The starting design was a helical minibinder of 90 residues, modelled against the molybdopterin synthase sulfur carrier subunit from Actinomycetes. Its third and fourth helices lay across the target's strands and adjoining loops.

Target sequence: MAGSQLTVRYFAAARAAAGTGEETVEATGSVDELVDVLVAVHGERLAHVLKVASFLVDGTAWHDHQAPLPAGVTVDVLPPFAGG

Starting design: SNEERLEAVRAVLSGEGDEREDWRRLLSAYFPDHADEYMRVYDRLKTKRQALEFLRIILGEVAGEEEFQPVVKQLEALIAEAEAEEAAAQ

A model of the two together, with the target as the first chain:
Amino acid sequence: MAGSQLTVRYFAAARAAAGTGEETVEATGSVDELVDVLVAVHGERLAHVLKVASFLVDGTAWHDHQAPLPAGVTVDVLPPFAGG
Amino acid sequence: SNEERLEAVRAVLSGEGDEREDWRRLLSAYFPDHADEYMRVYDRLKTKRQALEFLRIILGEVAGEEEFQPVVKQLEALIAEAEAEEAAAQ
């Protein structure tokens, strides 16, 4: 099971809350599980952002956070965008 | 402005200009402080379907703001038309 990983990219407020723009983490089975891991690592500031973020998985909008998440993908965390 | 946002979406969907520059203008109109950062999202999009999905995420954020309601239907219509054209091109 070792060697299975995901790349997570954080944007805007998510990057500020995570303290980094990108990291690799051990693969999880779903976005919900990924969120739990990221909250455990980064704390409540990121948790608040992740509750309202959109997720892209290798460029595809990932609406079902329970859907199986393939290993090796890049997950983009897009926080709510400020309007004009 | 909302007019600027509509114009930026039209430019991207028309395909007439420089695609990358048109996307930069769009992202600047929506995310003035983070346009370059969000260009990194665009750089990983490989299909027009994925680009349209990204536009749908942007629309969802605008649709949540009461002050932008007058232009939400125009944005939706532009995106829906492009989605229909993409589906027909299959």

On binder helix 3, Glu37, Tyr38 and Val41 gathered around target Phe11, while Arg44 formed a salt bridge with target Asp58. On helix 4, Gln50 met the target loop from Asp58 to Thr60, and Phe54 and Ile57 rested against target Leu78. All structures and binding outcomes described here were computed, and none was measured. Each mutant was compared with its parent, the best design up to that point.

The first mutation, E61P, replaced a helix 4 glutamate that lay against target Pro80 and Phe81 and hydrogen-bonded to the latter's backbone. Once E61P was in the sequence, predicted affinity was much higher, and the mutant became the parent. The proline contacted target Phe81, Ala82 and Gly83, although binder Glu53 lost a hydrogen bond and binder Ile57 left target Leu56. A compact, uncharged residue may suit this largely nonpolar tail better than a carboxylate, which is costly to shield from water.

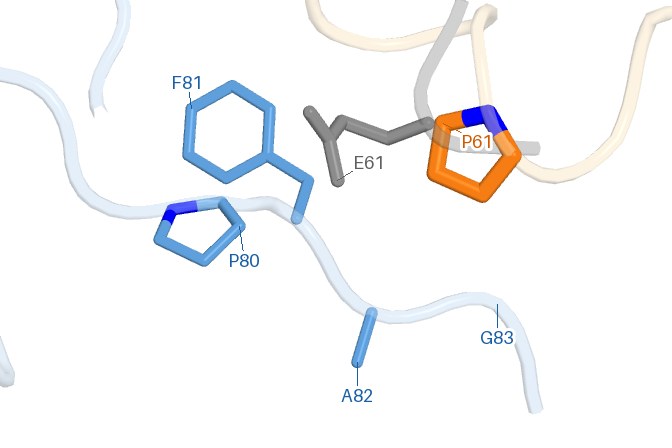
E61P beside target Pro80 to Gly83, with the old side chain in gray, the new one in orange and target residues in blue. Each close-up shows one of several predicted models, with close polar atoms joined by dashes; the text counts only contacts that most of the models share.

L45I and I58Y together changed a loop leucine that touched target Gly59 and a helix 4 isoleucine that touched target Phe81. The resulting complex was predicted to be much looser than the parent's. Both new residues only grazed the target, and binder Tyr38 and Ile57 lost contact with target Phe81. The bulky tyrosine may have disturbed that packing, but its effect could not be separated from that of L45I.

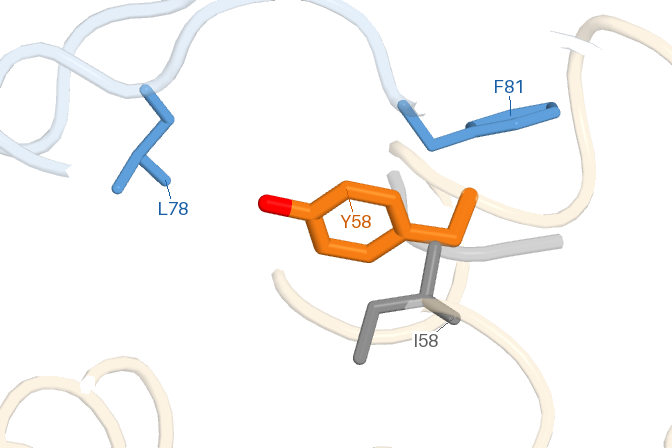
I58Y with target Leu78 and Phe81.

E37A and P61D were also combined. Binder Glu37 had contacted target Phe11, the Ala12 backbone and, through a salt bridge, Arg15, while binder Pro61 had lain along the target's tail. With both mutations made, binding was expected to be far poorer. The mutant could not be placed reliably on the target, so its contacts were unknown. Returning an acid to position 61 was a plausible cause, though E37A may have contributed.

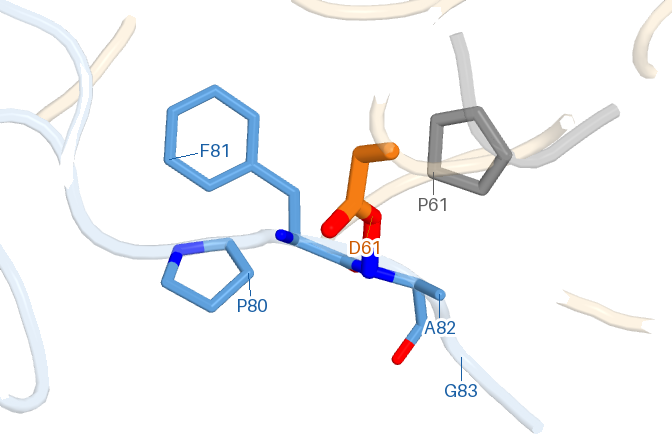
P61D with target Pro80, Phe81, Ala82 and Gly83.

S1G and Y30F altered the binder's N-terminus and helix 2, at residues with no persistent target contact. With this pair in the sequence, computed affinity was higher, and both were carried forward. Neither new residue engaged the target consistently, so the contacts did not explain the gain or show which mutation supplied it.

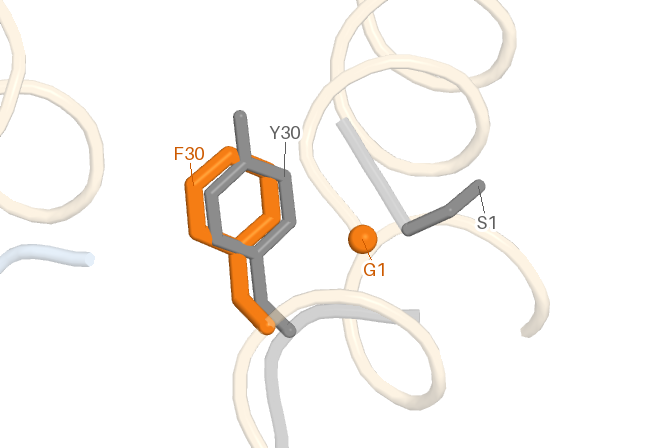
Y30F and S1G, with no target residue near enough to be drawn.

V41F enlarged a helix 3 valine that rested on target Phe11. The modelled complex was much looser than with the parent. The phenylalanine kept that contact and reached target Leu56 and Asp76, while binder Glu53 lost its contact with target Ala61. Despite the added contacts, the ring may have crowded the target's strands or shielded the Asp76 carboxylate from water.

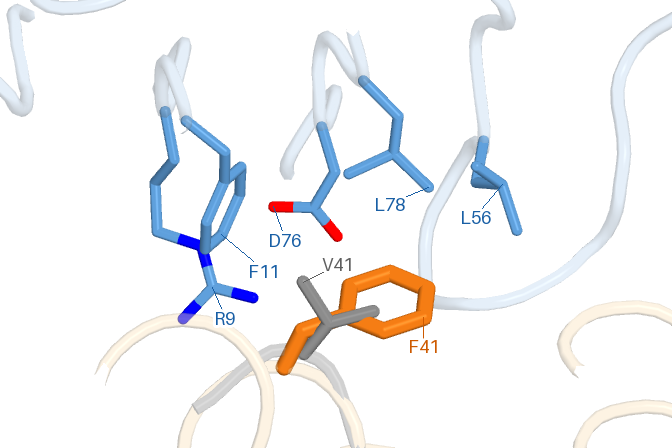
V41F with target Arg9, Phe11, Leu56, Asp76 and Leu78.

E65Y replaced a loop glutamate that only brushed target Gly84. Binding was predicted to be comparable, and the parent was retained. The tyrosine found no lasting partner, and although the binder residues surrounding target Phe81 changed, position 65 appeared too peripheral to matter much.

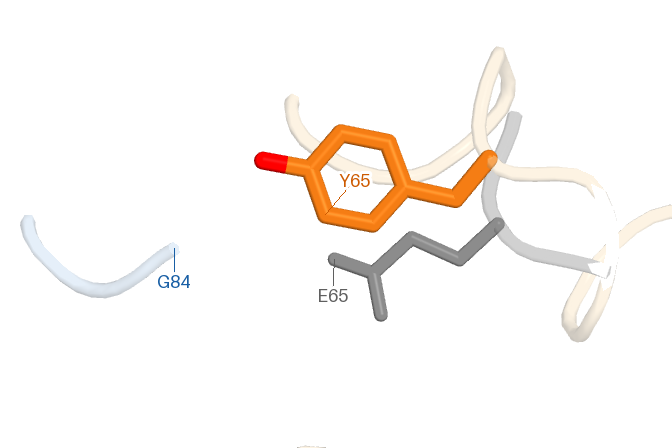
E65Y with target Gly84.

P61G removed the proline ring that lay against target Phe81, Ala82 and Gly83. Once glycine was in place, predicted affinity was essentially unchanged, and proline was kept. The glycine formed a main-chain hydrogen bond with target Gly83. This bond may have compensated for lost packing, or the earlier gain may have come mainly from removing the glutamate.

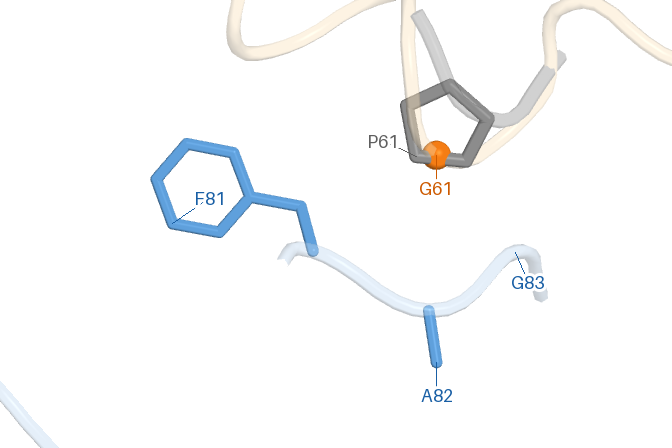
P61G with target Phe81, Ala82 and Gly83.

E37T shortened the helix 3 glutamate that engaged target Phe11, Ala12 and Arg15. The complex bearing it was expected to be looser than the parent's. Threonine still touched target Phe11 but made neither the hydrogen bond nor the salt bridge, and packing around target Phe81 shifted. That shift, or the poor fit of a β-branched residue in a helix, could have mattered more than the missing polar contacts.

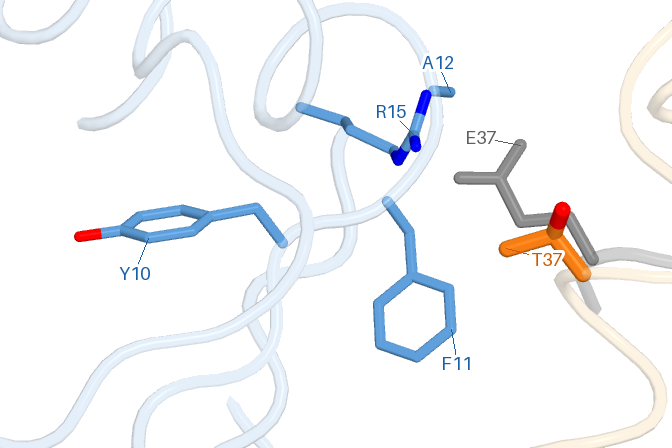
E37T with target Tyr10, Phe11, Ala12 and Arg15.

F31M and R40E changed a loop phenylalanine touching target Phe81 and a helix 3 arginine touching target Phe11. The arginine also shared a backbone hydrogen bond with target Arg9, placing like charges close together. With both made, modelled binding was comparable, and neither was kept. Methionine maintained the Phe81 contact, and the new glutamate formed salt bridges with target Arg9 and Arg15. Exposed ion pairs often yield little net energy, although the two mutations might also have offset each other.

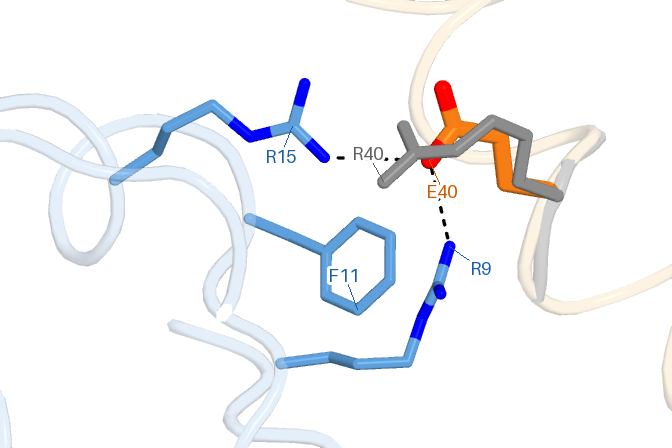
R40E with target Arg9, Phe11 and Arg15.

Q50A truncated the helix 4 glutamine that lay over target Gly59 and hydrogen-bonded to target Thr60 and the Asp58 backbone. With alanine there, computed affinity was much lower. Only a marginal contact with Gly59 remained. The glutamine amide, which can both donate and accept hydrogen bonds, probably anchored the helix to this target loop.

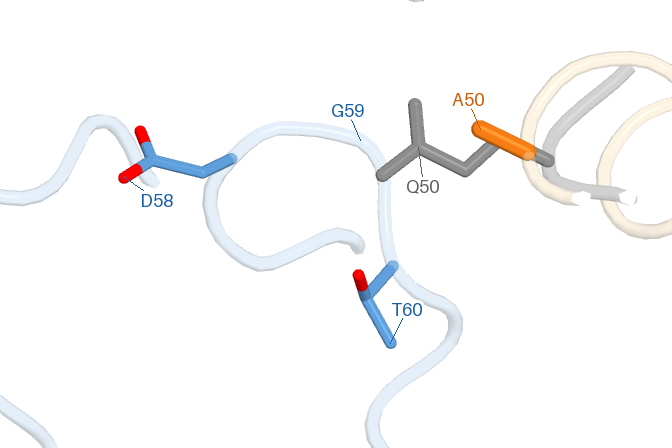
Q50A with target Asp58, Gly59 and Thr60.

E53V replaced a helix 4 glutamate that leaned on target Ala61. The predicted complex was far looser than with the parent. Valine scarcely reached Ala61, and binder Ile57 lost contact with target Ser54. A short, branched side chain seemed unable to span the gap, and may also have suited the helix less well.

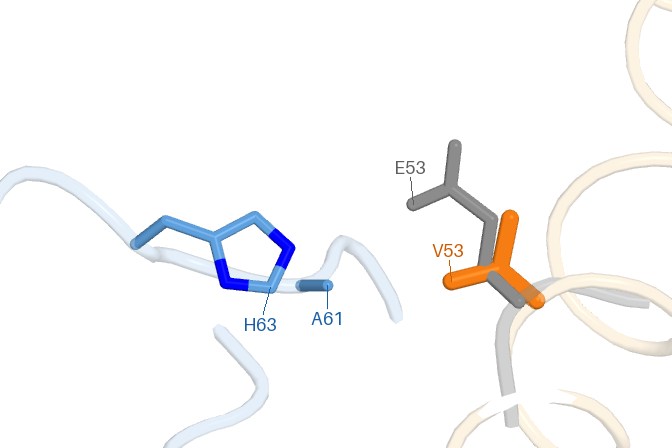
E53V with target Ala61 and His63.

V41A trimmed the binder valine next to target Phe11. Binding was expected to be similar, and valine was retained. Alanine still touched Phe11, although binder Glu37 lost its salt bridge to target Arg15. Taken with V41F, this suggested a site with room for a small side chain but not an aromatic ring.

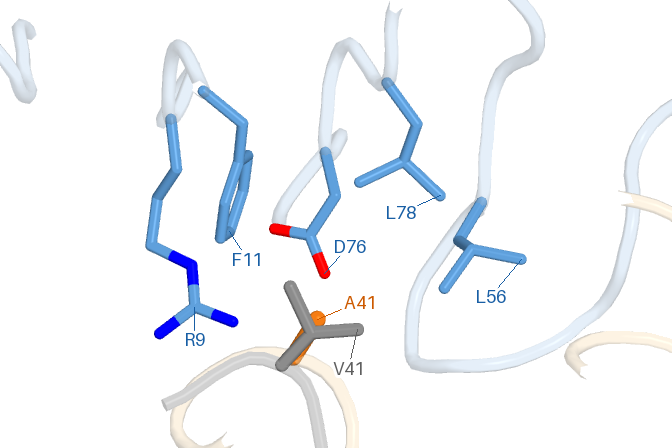
V41A with target Arg9, Phe11, Leu56, Asp76 and Leu78.

F54S and R56Q, both in helix 4, replaced a phenylalanine seated on target Leu78 and an arginine that skimmed target His63. Once both were present, predicted affinity was much lower. Serine lost Leu78 and only grazed target Leu56 and Gly59, while glutamine had no regular partner. Loss of the aromatic packing was the likelier cause, though this mutant did not isolate it.

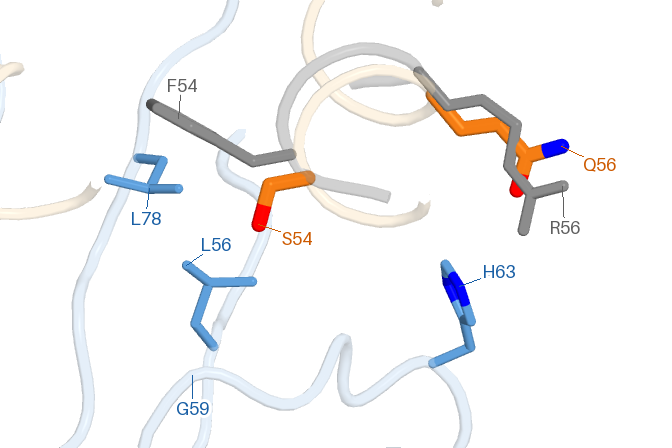
F54S and R56Q with target Leu56, Gly59, His63 and Leu78.

F31S replaced the loop phenylalanine that contacted target Phe81. The complex was predicted to be tighter, and this mutant became the parent. Serine still touched Phe81, while binder Phe54 gained contact with that ring and binder Tyr38 with target Leu78. The smaller residue may have let the neighbouring aromatic side chains settle more closely on the target.

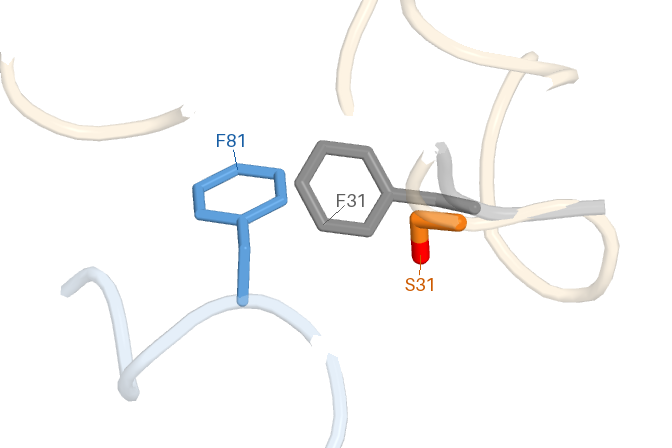
F31S with target Phe81.

I58W enlarged the helix 4 isoleucine beside target Phe81. With this mutation made, computed binding was far poorer. Tryptophan kept the contact, but binder Ser31 and Tyr38 both lost theirs with Phe81, and binder Arg40 lost its hydrogen bond to target Arg9. The indole probably overfilled the space around the target ring.

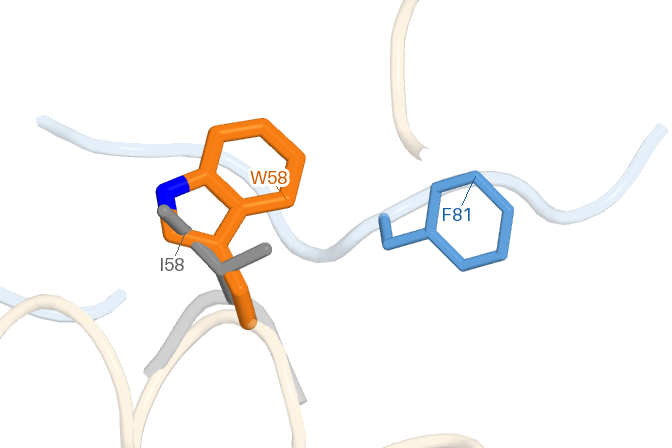
I58W with target Phe81.

E37K reversed the charge of the glutamate that contacted target Phe11, Ala12 and Arg15. With lysine in the sequence, predicted affinity was about the same, and glutamate was kept. Like threonine, lysine retained only the Phe11 contact. The polar contacts therefore appeared dispensable, at least in this parent, and a long, helix-compatible side chain may have been what mattered.

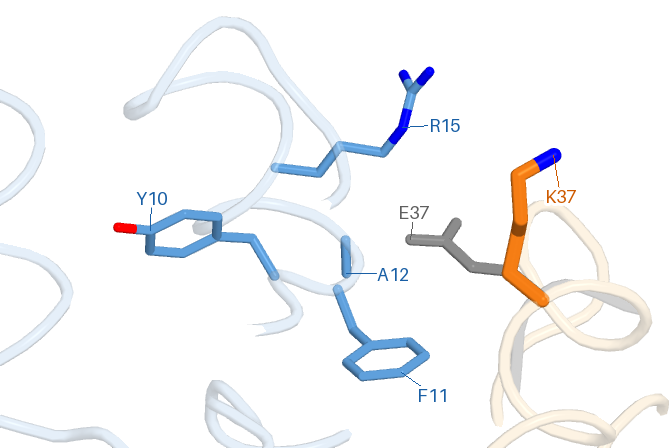
E37K with target Tyr10, Phe11, Ala12 and Arg15.

R56M replaced the helix 4 arginine at the edge of target His63. The modelled complex was about as tight as the parent's, and the mutation was not adopted. Methionine made no sustained contact, and binder Arg44 lost its salt bridge with target Asp58. This tolerance supported the inference that F54S had been the damaging half of the earlier pair.

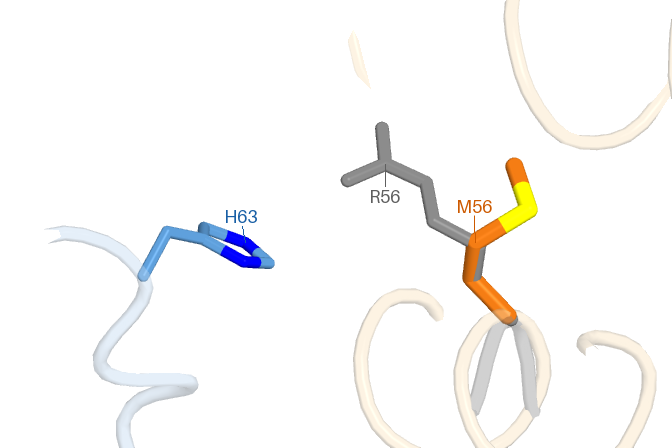
R56M with target His63.

I58L exchanged the isoleucine touching target Phe81 for its isomer. Binding was predicted to be poorer, though by less than with tryptophan. Leucine touched the same ring, so the contacts did not explain the loss. The precise branching of the side chain may have governed the fit.

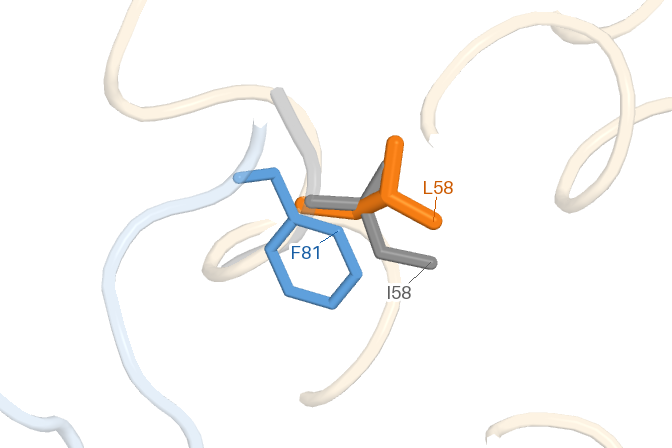
I58L with target Phe81.

L27F and I57M changed a helix 2 leucine that brushed target Phe81 and a helix 4 isoleucine that contacted target Ser54, Leu78 and Phe81. With both in place, expected affinity was much lower. The phenylalanine had no stable target contact, and methionine kept Ser54 but traded Leu78 and Phe81 for target Leu56 and Ala61. Binder Ser31 also lost target Phe81, and binder Glu37 lost target Phe11. Disrupted hydrophobic packing was a likely reason, but neither mutation could be blamed alone.

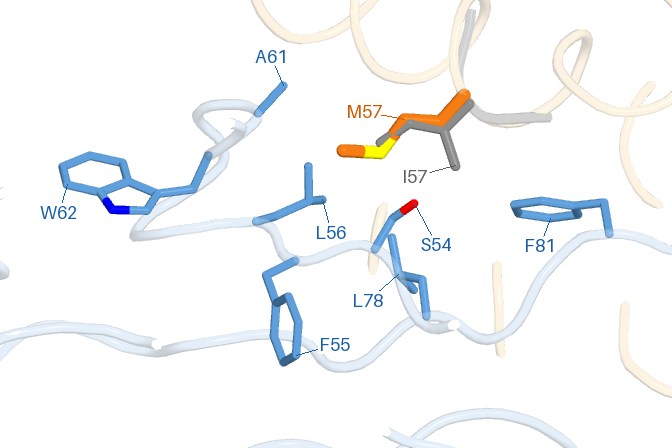
I57M with target Ser54, Leu56, Ala61, Leu78 and Phe81.

The best design of the series carried S1G, Y30F, F31S and E61P, and was predicted to bind far better than the starting design, with a confidently modelled interface.

Final design: GNEERLEAVRAVLSGEGDEREDWRRLLSAFSPDHADEYMRVYDRLKTKRQALEFLRIILGPVAGEEEFQPVVKQLEALIAEAEAEEAAAQ

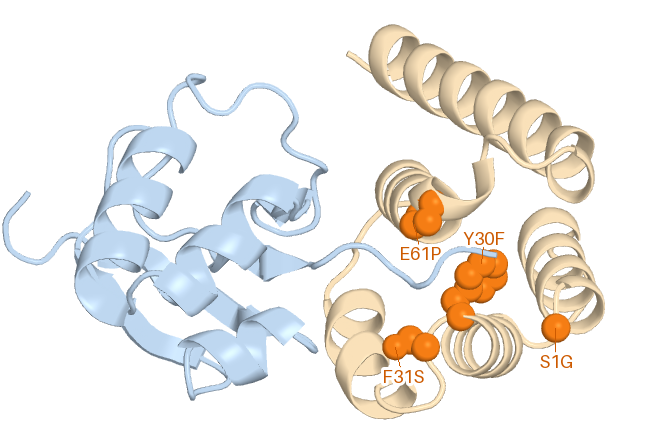
The final complex, with the target in pale blue, the binder in pale orange and side chains that differ from the start as orange spheres.

Overall, the predictions favored a binder that fitted closely around target Phe11, Leu78 and Phe81. Binder Tyr38, which was never varied, touched each of these, while aromatic Phe54 and the branched aliphatic Ile57 and Ile58 completed the packing around Leu78 and Phe81. Beside this cluster, the preferred binder residues were small: serine at 31, valine or alanine at 41, and uncharged proline or glycine at 61. The target loop from Asp58 to Ala61 was best served by a hydrogen-bonding glutamine at binder position 50 and the reach of glutamate at 53, while position 37 accepted a long side chain of either charge.

The predictions disfavored aromatic bulk at binder positions 41 and 58, even leucine at 58, an acid at 61, and shorter side chains at 37, 50 and 53. Changes at 54 and 57 also fared poorly, although they were seen only in double mutants. Added salt bridges and substitutions at peripheral positions 56 and 65 brought no evident gain in predicted binding.